# Editing an antibody Fv against a thioredoxin

The target is thioredoxin from Berkelbacteria bacterium.

Target sequence: MSHVTSVTDAEFSTKVLEASKTKPVVVDFWAEWCGPCVAMAPTLEAVSAQFSDQVSFYKHNVDEQPLSPQQYSVMSIPTLIFFKNGLPASQLVGLVEKETLIKQVEQLIG

Starting Fv, numbered sequentially along each chain: VH: EVQLVESGGGLVKPGGSLRLSCAASGYIDPTAPVHWVRQAPGKGLEWIGYIGQDGGLLHYNEKFKTRFTISVDKAKNSAYLQMNSLRAEDTAVYYCTRARKGKLHSAYWGQGTLVTVSS VL: DIQMTQSPSSLSASVGDRVTITCRASEDILGFFAWYQQKPGKVPKLLIYDADTLETGVPSRFSGTGSGTDYTLTISSLQPEDVATYFCQQVFDPPLTFGQGTKLEIK

Predicted complex (target, then binder):
Amino acid sequence: MSHVTSVTDAEFSTKVLEASKTKPVVVDFWAEWCGPCVAMAPTLEAVSAQFSDQVSFYKHNVDEQPLSPQQYSVMSIPTLIFFKNGLPASQLVGLVEKETLIKQVEQLIG
Amino acid sequence: EVQLVESGGGLVKPGGSLRLSCAASGYIDPTAPVHWVRQAPGKGLEWIGYIGQDGGLLHYNEKFKTRFTISVDKAKNSAYLQMNSLRAEDTAVYYCTRARKGKLHSAYWGQGTLVTVSS
Amino acid sequence: DIQMTQSPSSLSASVGDRVTITCRASEDILGFFAWYQQKPGKVPKLLIYDADTLETGVPSRFSGTGSGTDYTLTISSLQPEDVATYFCQQVFDPPLTFGQGTKLEIK
């Protein structure tokens, strides 16, 4: 099944910020109309499955849930924001290759 | 009924500036972005850029990025195209367009406003 | 940038003819694709979105097919009111490029 589940603006503090204090969290900011977002989905799913014990992965629909993208200055999509210790630690903007995503996730873990 | 009305076109000399407006009436999903598209006389369609209704998610065709600025005023249900350093090749009809929710294609088109850049 | 190449650039056909217009993307656009019709002196109008979905109010003689890089617009039986320039557009990745257009005339 999918290891990348949806997160809403209402859930963001709990599932992303607070949860990242014990287990790092990656959030994929996306929209249905975004071609590169759709193209990246298989890569994100594969990486999320590989690291599911160590990192939690969410997707956040910017059309349905506009507050978190605004708060974190998401200006283009796809954007992946990496959260650790209740704070954004890094980000990747645009369509990324699997190897780049894995490297960033490994850095997030420490 | 959805209507988009562009305004602000006219004759301007090279190097000049114009600000185009796009007013919307009727219901359009607030998550749908606004596009600007132009068509030179007798030529094809050229995409300029889009902006989301909250001012985020902004993309330009790199051809225009240094001279054109897209903005929105959500309270007035309006979008704007600021054009600076205009050149003769910018002569065109300028359209604003809108998609439907979850889509990016141009479902709604205004009637366009003509910009003529000539000395 | 993704280039969209339409073929043919222009064409003349008789009323009742089957007309086919093609559009090729320079890379896979995953069906993020639309066709527009612009009648002489009018503004463009959406005909088909998502490669094969007919816009409301568009006559059923129009259809779209395609995937990947190759997309086709078909008019099953050309009518006089179909005189127009037809444009394709990819909506996969900015810049959201249009094809150069195909001008369709009646013989």

All structures and binding effects described here are computed, and none has been measured.

## Mutant 1

Heavy-chain T31K with light-chain F92H is far inferior to the starting baseline by the score. In the baseline, T31 (CDR-H1) rests against target D63, while F92 (CDR-L3) covers target G35, P36 and A39 and makes a backbone-to-backbone hydrogen bond with G35. The mutant cannot be placed reliably, so its contacts are unknown. Histidine may be too polar for that nonpolar helical patch, but either edit could be responsible.

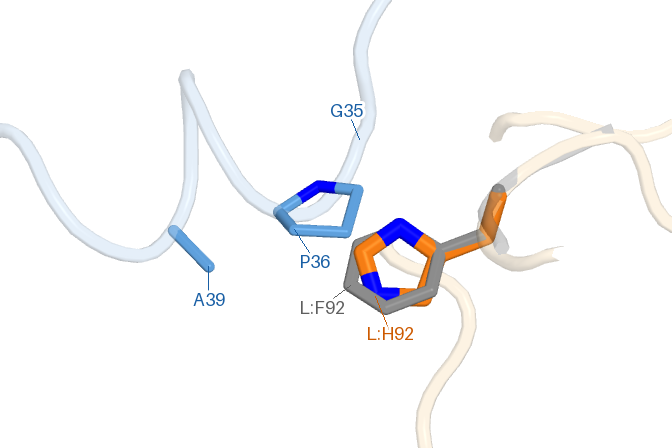
Light-chain F92H, overlaid on the earlier pose near target G35, P36 and A39, with the old side chain gray, the new one orange and target residues blue. Dashes in these pictures mark polar contacts in a single prediction; the text follows the consensus of the predictions, so the two can differ.

## Mutant 2

Two CDR-L1 edits, light-chain L30M and F32L, underperform badly in silico. L30 normally touches target A39, and F32 lies against target G35 and V38. Again, no trustworthy pose emerges. Both replacements are hydrophobic, which suggests that shape matters here as well as greasiness.

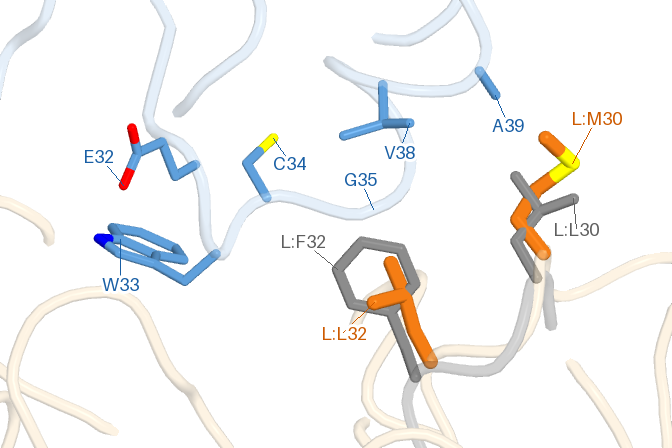
Light-chain L30M and F32L beside target G35, V38 and A39.

## Mutant 3

Heavy-chain G56F plus light-chain D93E comes out ahead in the prediction. G56 (CDR-H2) has no lasting contact, whereas phenylalanine reaches target Q70. In CDR-L3, glutamate touches target P36 just as aspartate does. The added surface at position 56 is a plausible explanation, although the edits are not separated. Both enter the baseline.

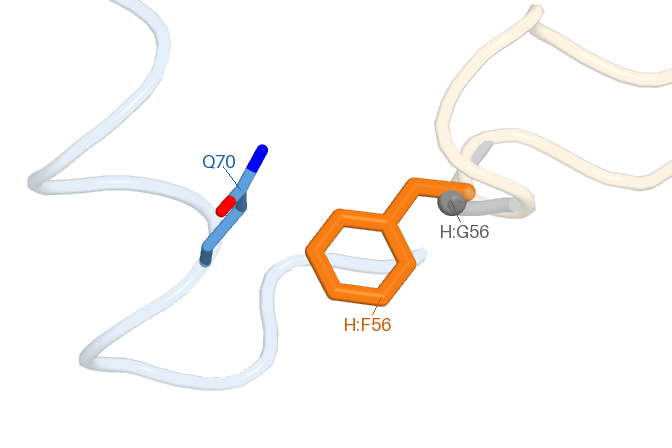
Heavy-chain G56F next to target Q70.

## Mutant 4

Heavy-chain G102K is predicted to stabilize the complex. This CDR-H3 glycine only grazes target E32 and W33. Lysine lies along E32 and forms a salt bridge with it, so the gain probably comes from bringing a long, positive side chain to an acidic loop. K102 is carried forward.

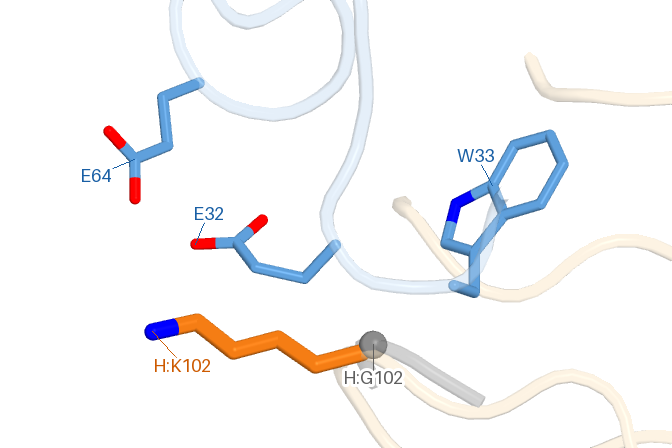
Heavy-chain G102K with target E32, W33 and E64.

## Mutant 5

Combining heavy-chain K103Y with light-chain F32W is computed to be unfavorable. Position 103 in CDR-H3 only brushes target W33, whether it holds lysine or tyrosine. Tryptophan keeps the phenylalanine's contacts with target W33, G35 and V38 and adds C34, but light-chain L30 loses target A39. The larger ring may displace its neighbor, though K103Y could also contribute. The baseline stands.

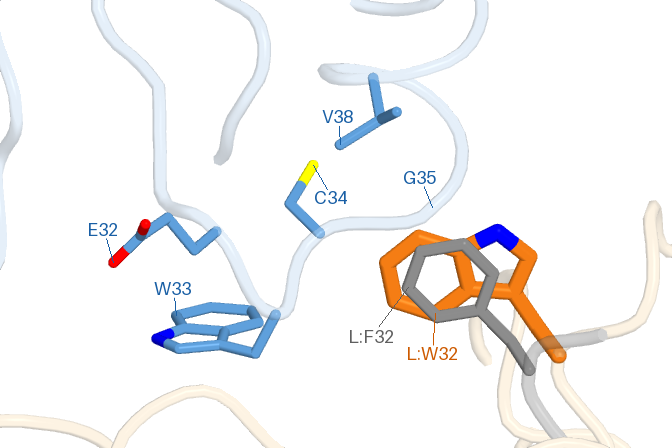
Light-chain F32W against target W33, C34, G35 and V38.

## Mutant 6

Heavy-chain L57V with light-chain F32Y falls far behind in the prediction. L57 (CDR-H2) sits against target W33, S76 and I77, while the shorter valine only skims W33, V74 and M75. Tyrosine at light-chain 32 keeps target G35 but loses W33 and V38. Packing thins on both sides of target W33, which likely explains the size of the drop.

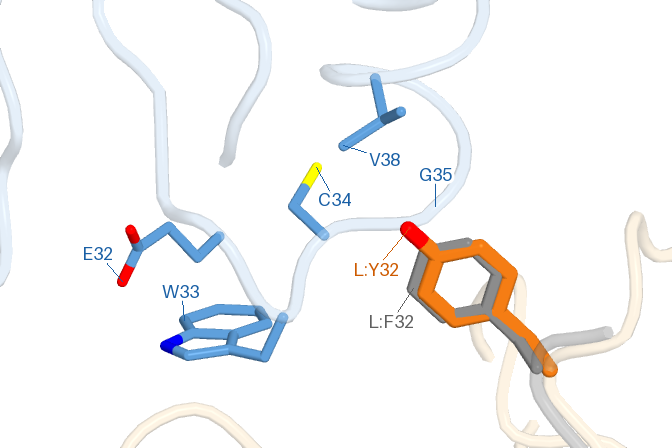
Light-chain F32Y near target W33, G35 and V38.

## Mutant 7

Light-chain F32I, together with the reversion E93D, is predicted to destabilize the complex severely. Isoleucine gives up target W33 and V38 and hardly reaches G35, and light-chain F92 loses its backbone hydrogen bond to G35. Aspartate still touches target P36, and heavy-chain P33 picks up target W33. The contacts point mainly to F32I, whose branched side chain seems a poor substitute for a flat ring.

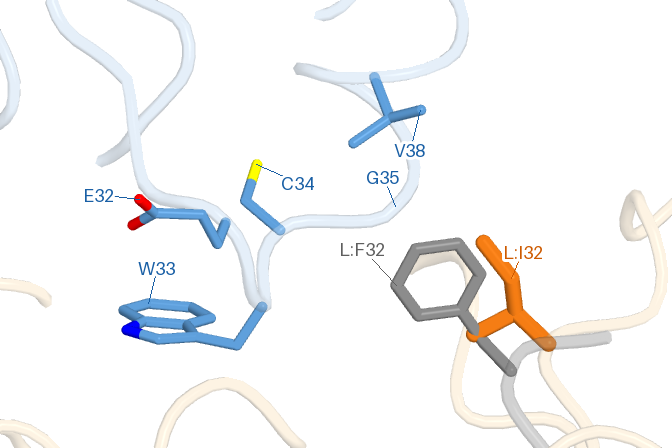
Light-chain F32I facing target W33, G35 and V38.

## Mutant 8

The pairing of heavy-chain F56L and light-chain F32Y is inferior by the score. Leucine retains target Q70 but not M75, which F56 also touches in the current baseline. Heavy-chain L57 picks up M75, and heavy-chain D54 loses a hydrogen bond to Q70. The tyrosine holds target W33 and G35 and hydrogen-bonds to the backbone of target E32, but loses V38. That new polar bond apparently does not repay the losses.

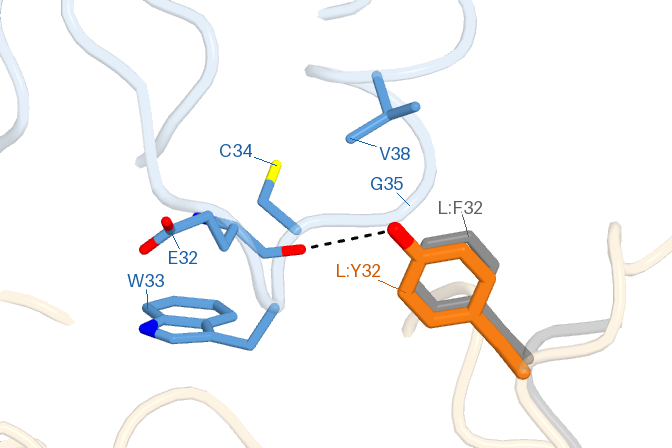
Light-chain F32Y among target E32, W33, G35 and V38.

## Mutant 9

Heavy-chain Y50H with light-chain E93V underperforms the baseline in silico. Y50 (CDR-H2) leans on target W33, whereas histidine finds no steady partner. Valine preserves the contact with target P36. Nearby, heavy-chain L57 loses target S76 and I77, and the bond from heavy-chain D54 to target Q70 disappears. A loosened CDR-H2 could be the cause, but removing the light-chain charge may matter too.

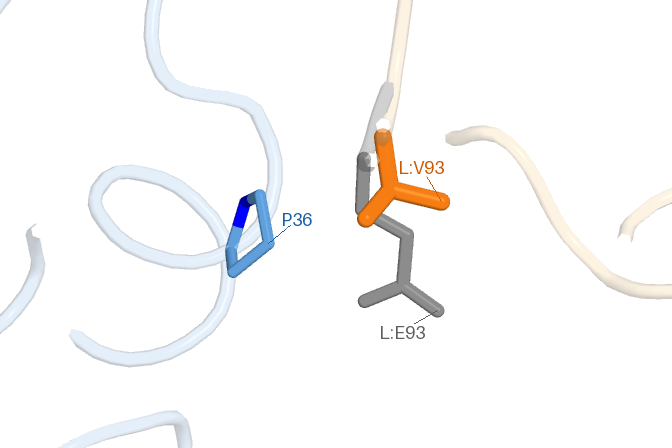
Light-chain E93V beside target P36.

## Mutant 10

Heavy-chain F56E plus light-chain F32Y is computed to be strongly unfavorable. Glutamate leaves target Q70 and M75 uncovered, as might be expected when a charge replaces a nonpolar ring. The tyrosine again bonds to the backbone of target E32, but otherwise keeps only G35. Heavy-chain Y50 also loses target W33, and heavy-chain D54 loses target Q70. Since mutant 8 shares F32Y and suffers less, glutamate appears to suit position 56 worse than leucine.

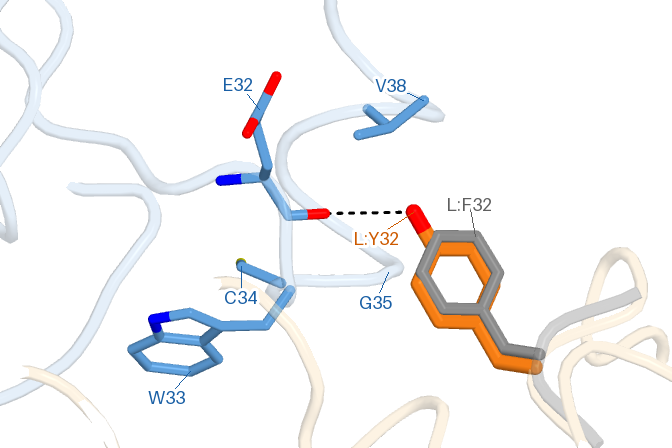
Light-chain F32Y with target E32, W33 and G35.

## Mutant 11

With heavy-chain K102S and light-chain F92R, the design comes out far behind in the prediction. Serine cannot supply the salt bridge to target E32, and arginine puts a charge where phenylalanine covers target G35, P36 and A39. Either could be costly, and the modelled pose is too uncertain to tell them apart.

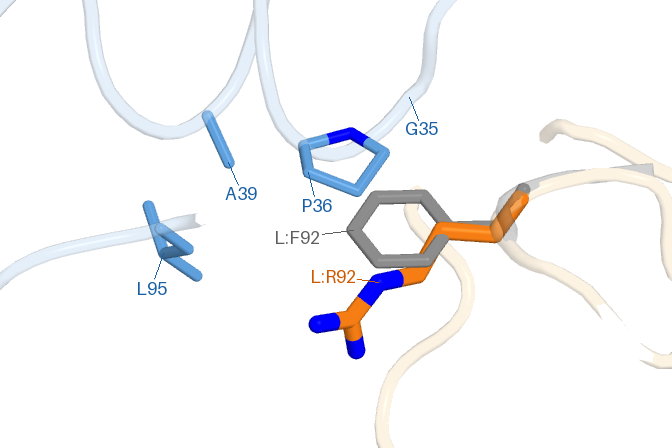
Light-chain F92R, overlaid on the earlier pose near target G35, P36 and A39.

## Mutant 12

Heavy-chain F56L alone is about level with the baseline by the score. Leucine touches target Q70 and M75 as phenylalanine does, so nonpolar bulk seems sufficient here. The hydrogen bond from heavy-chain D54 to Q70 vanishes at no evident cost. This also implicates light-chain F32Y in the decline of mutant 8. The baseline keeps F56.

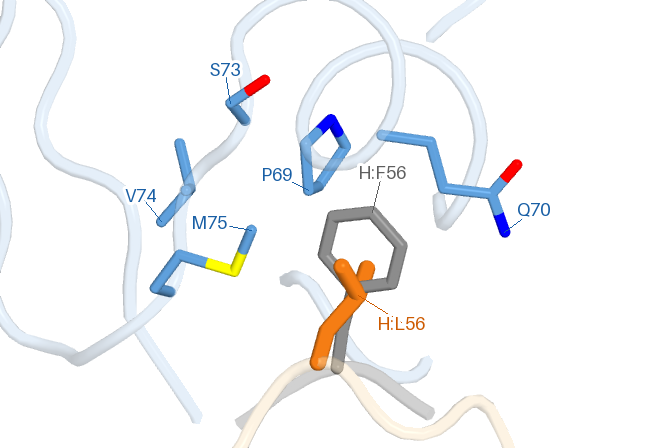
Heavy-chain F56L alongside target Q70 and M75.

## Mutant 13

Heavy-chain T31Q with light-chain F92M is predicted to destabilize the complex. Glutamine maintains the contact with target D63. Methionine preserves target G35, including the backbone hydrogen bond, and P36, but misses A39. Heavy-chain Y50 and D54 also lose target W33 and Q70, respectively. A flexible chain may cover the helix less well than a ring, though neither edit is isolated.

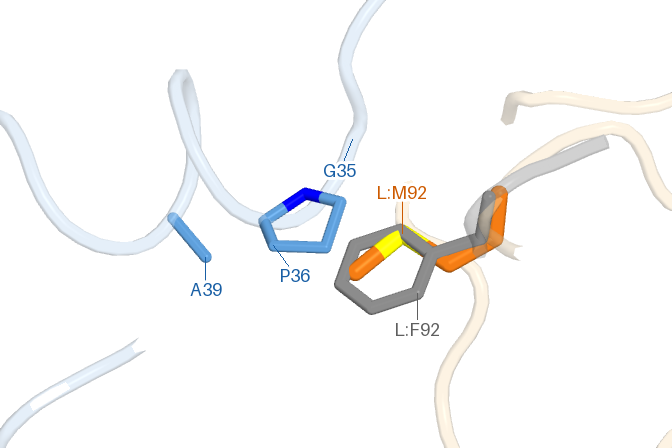
Light-chain F92M over target G35, P36 and A39.

## Mutant 14

Heavy-chain P33M and G52R together outperform the baseline by a wide margin in silico. Neither original residue has a persistent target contact. Methionine in CDR-H1 now meets target W33, while arginine in CDR-H2 forms a salt bridge with target D63 and a hydrogen bond to the backbone of V62.

The rest of CDR-H2 adjusts: F56 trades target M75 for P69, L57 loses target S76, and D54 loses its bond to target Q70. The new charge pairing and packing presumably outweigh these losses. Both edits join the baseline.

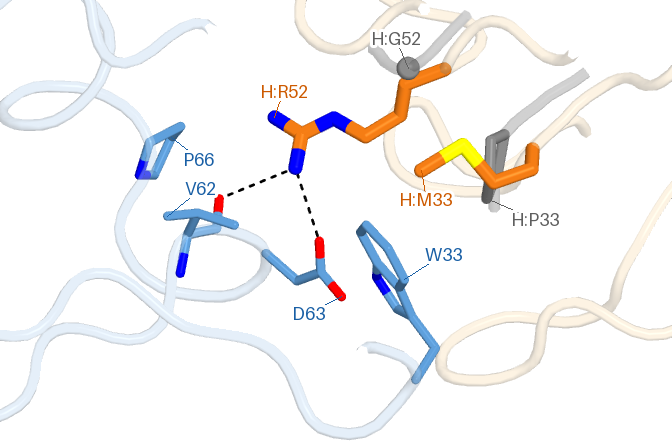
Heavy-chain G52R and P33M with target W33, V62 and D63.

## Mutant 15

Heavy-chain Y50D leaves the predicted binding essentially unchanged. In this baseline, Y50 only just reaches target W33, and aspartate makes no regular contact. Heavy-chain M33 also loses W33 without a clear penalty, hinting that R52 supplies more of the previous gain. Y50 is retained.

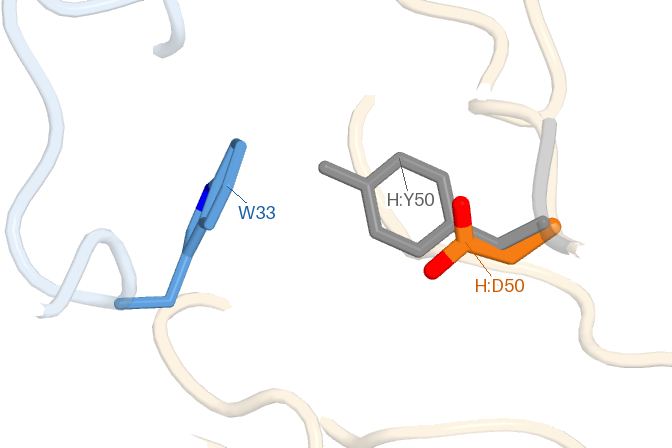
Heavy-chain Y50D near target W33.

## What this target wants from a binder

The best design overall is mutant 14, carrying heavy-chain P33M, G52R, G56F and G102K and light-chain D93E. It is far superior to the start by the score, and its interface is predicted with confidence.

Final sequence: VH: EVQLVESGGGLVKPGGSLRLSCAASGYIDPTAMVHWVRQAPGKGLEWIGYIRQDGFLLHYNEKFKTRFTISVDKAKNSAYLQMNSLRAEDTAVYYCTRARKKKLHSAYWGQGTLVTVSS VL: DIQMTQSPSSLSASVGDRVTITCRASEDILGFFAWYQQKPGKVPKLLIYDADTLETGVPSRFSGTGSGTDYTLTISSLQPEDVATYFCQQVFEPPLTFGQGTKLEIK

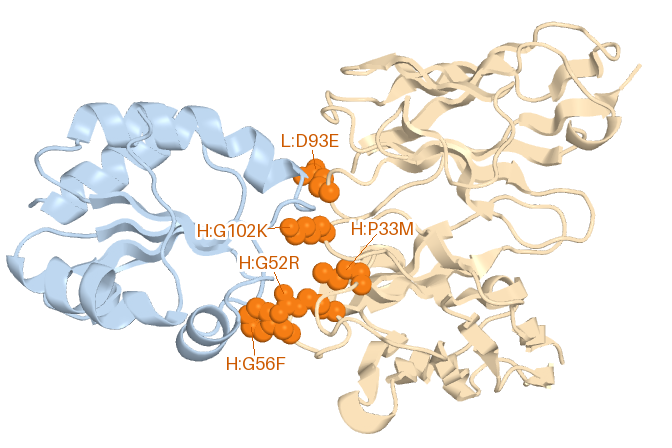
The final complex, with the target pale blue, the binder pale orange and side chains that differ from the start as orange spheres.

The predictions favor long, positive side chains facing the target's acidic loops. Heavy-chain K102 pairs with target E32 and, in the final model, E64. Heavy-chain R52 engages target D63 and the V62 backbone, with heavy-chain T31 also touching D63.

They also favor nonpolar packing around target W33 and the adjoining helix. Heavy-chain M33, L57 and L104 surround W33. Light-chain F32 spans target W33, C34, G35 and V38, while light-chain F92 covers target G35, P36 and A39, assisted by light-chain L30 and E93. At heavy-chain 56, near target P69 and Q70, phenylalanine is retained, and leucine does about as well where tested.

The main things to avoid, on these predictions, are replacing either of those light-chain phenylalanines, putting an acid at heavy-chain 56, and shortening heavy-chain L57 or K102. Every mutant with such a change falls behind, although each carries a second edit, so the individual penalties remain inferences.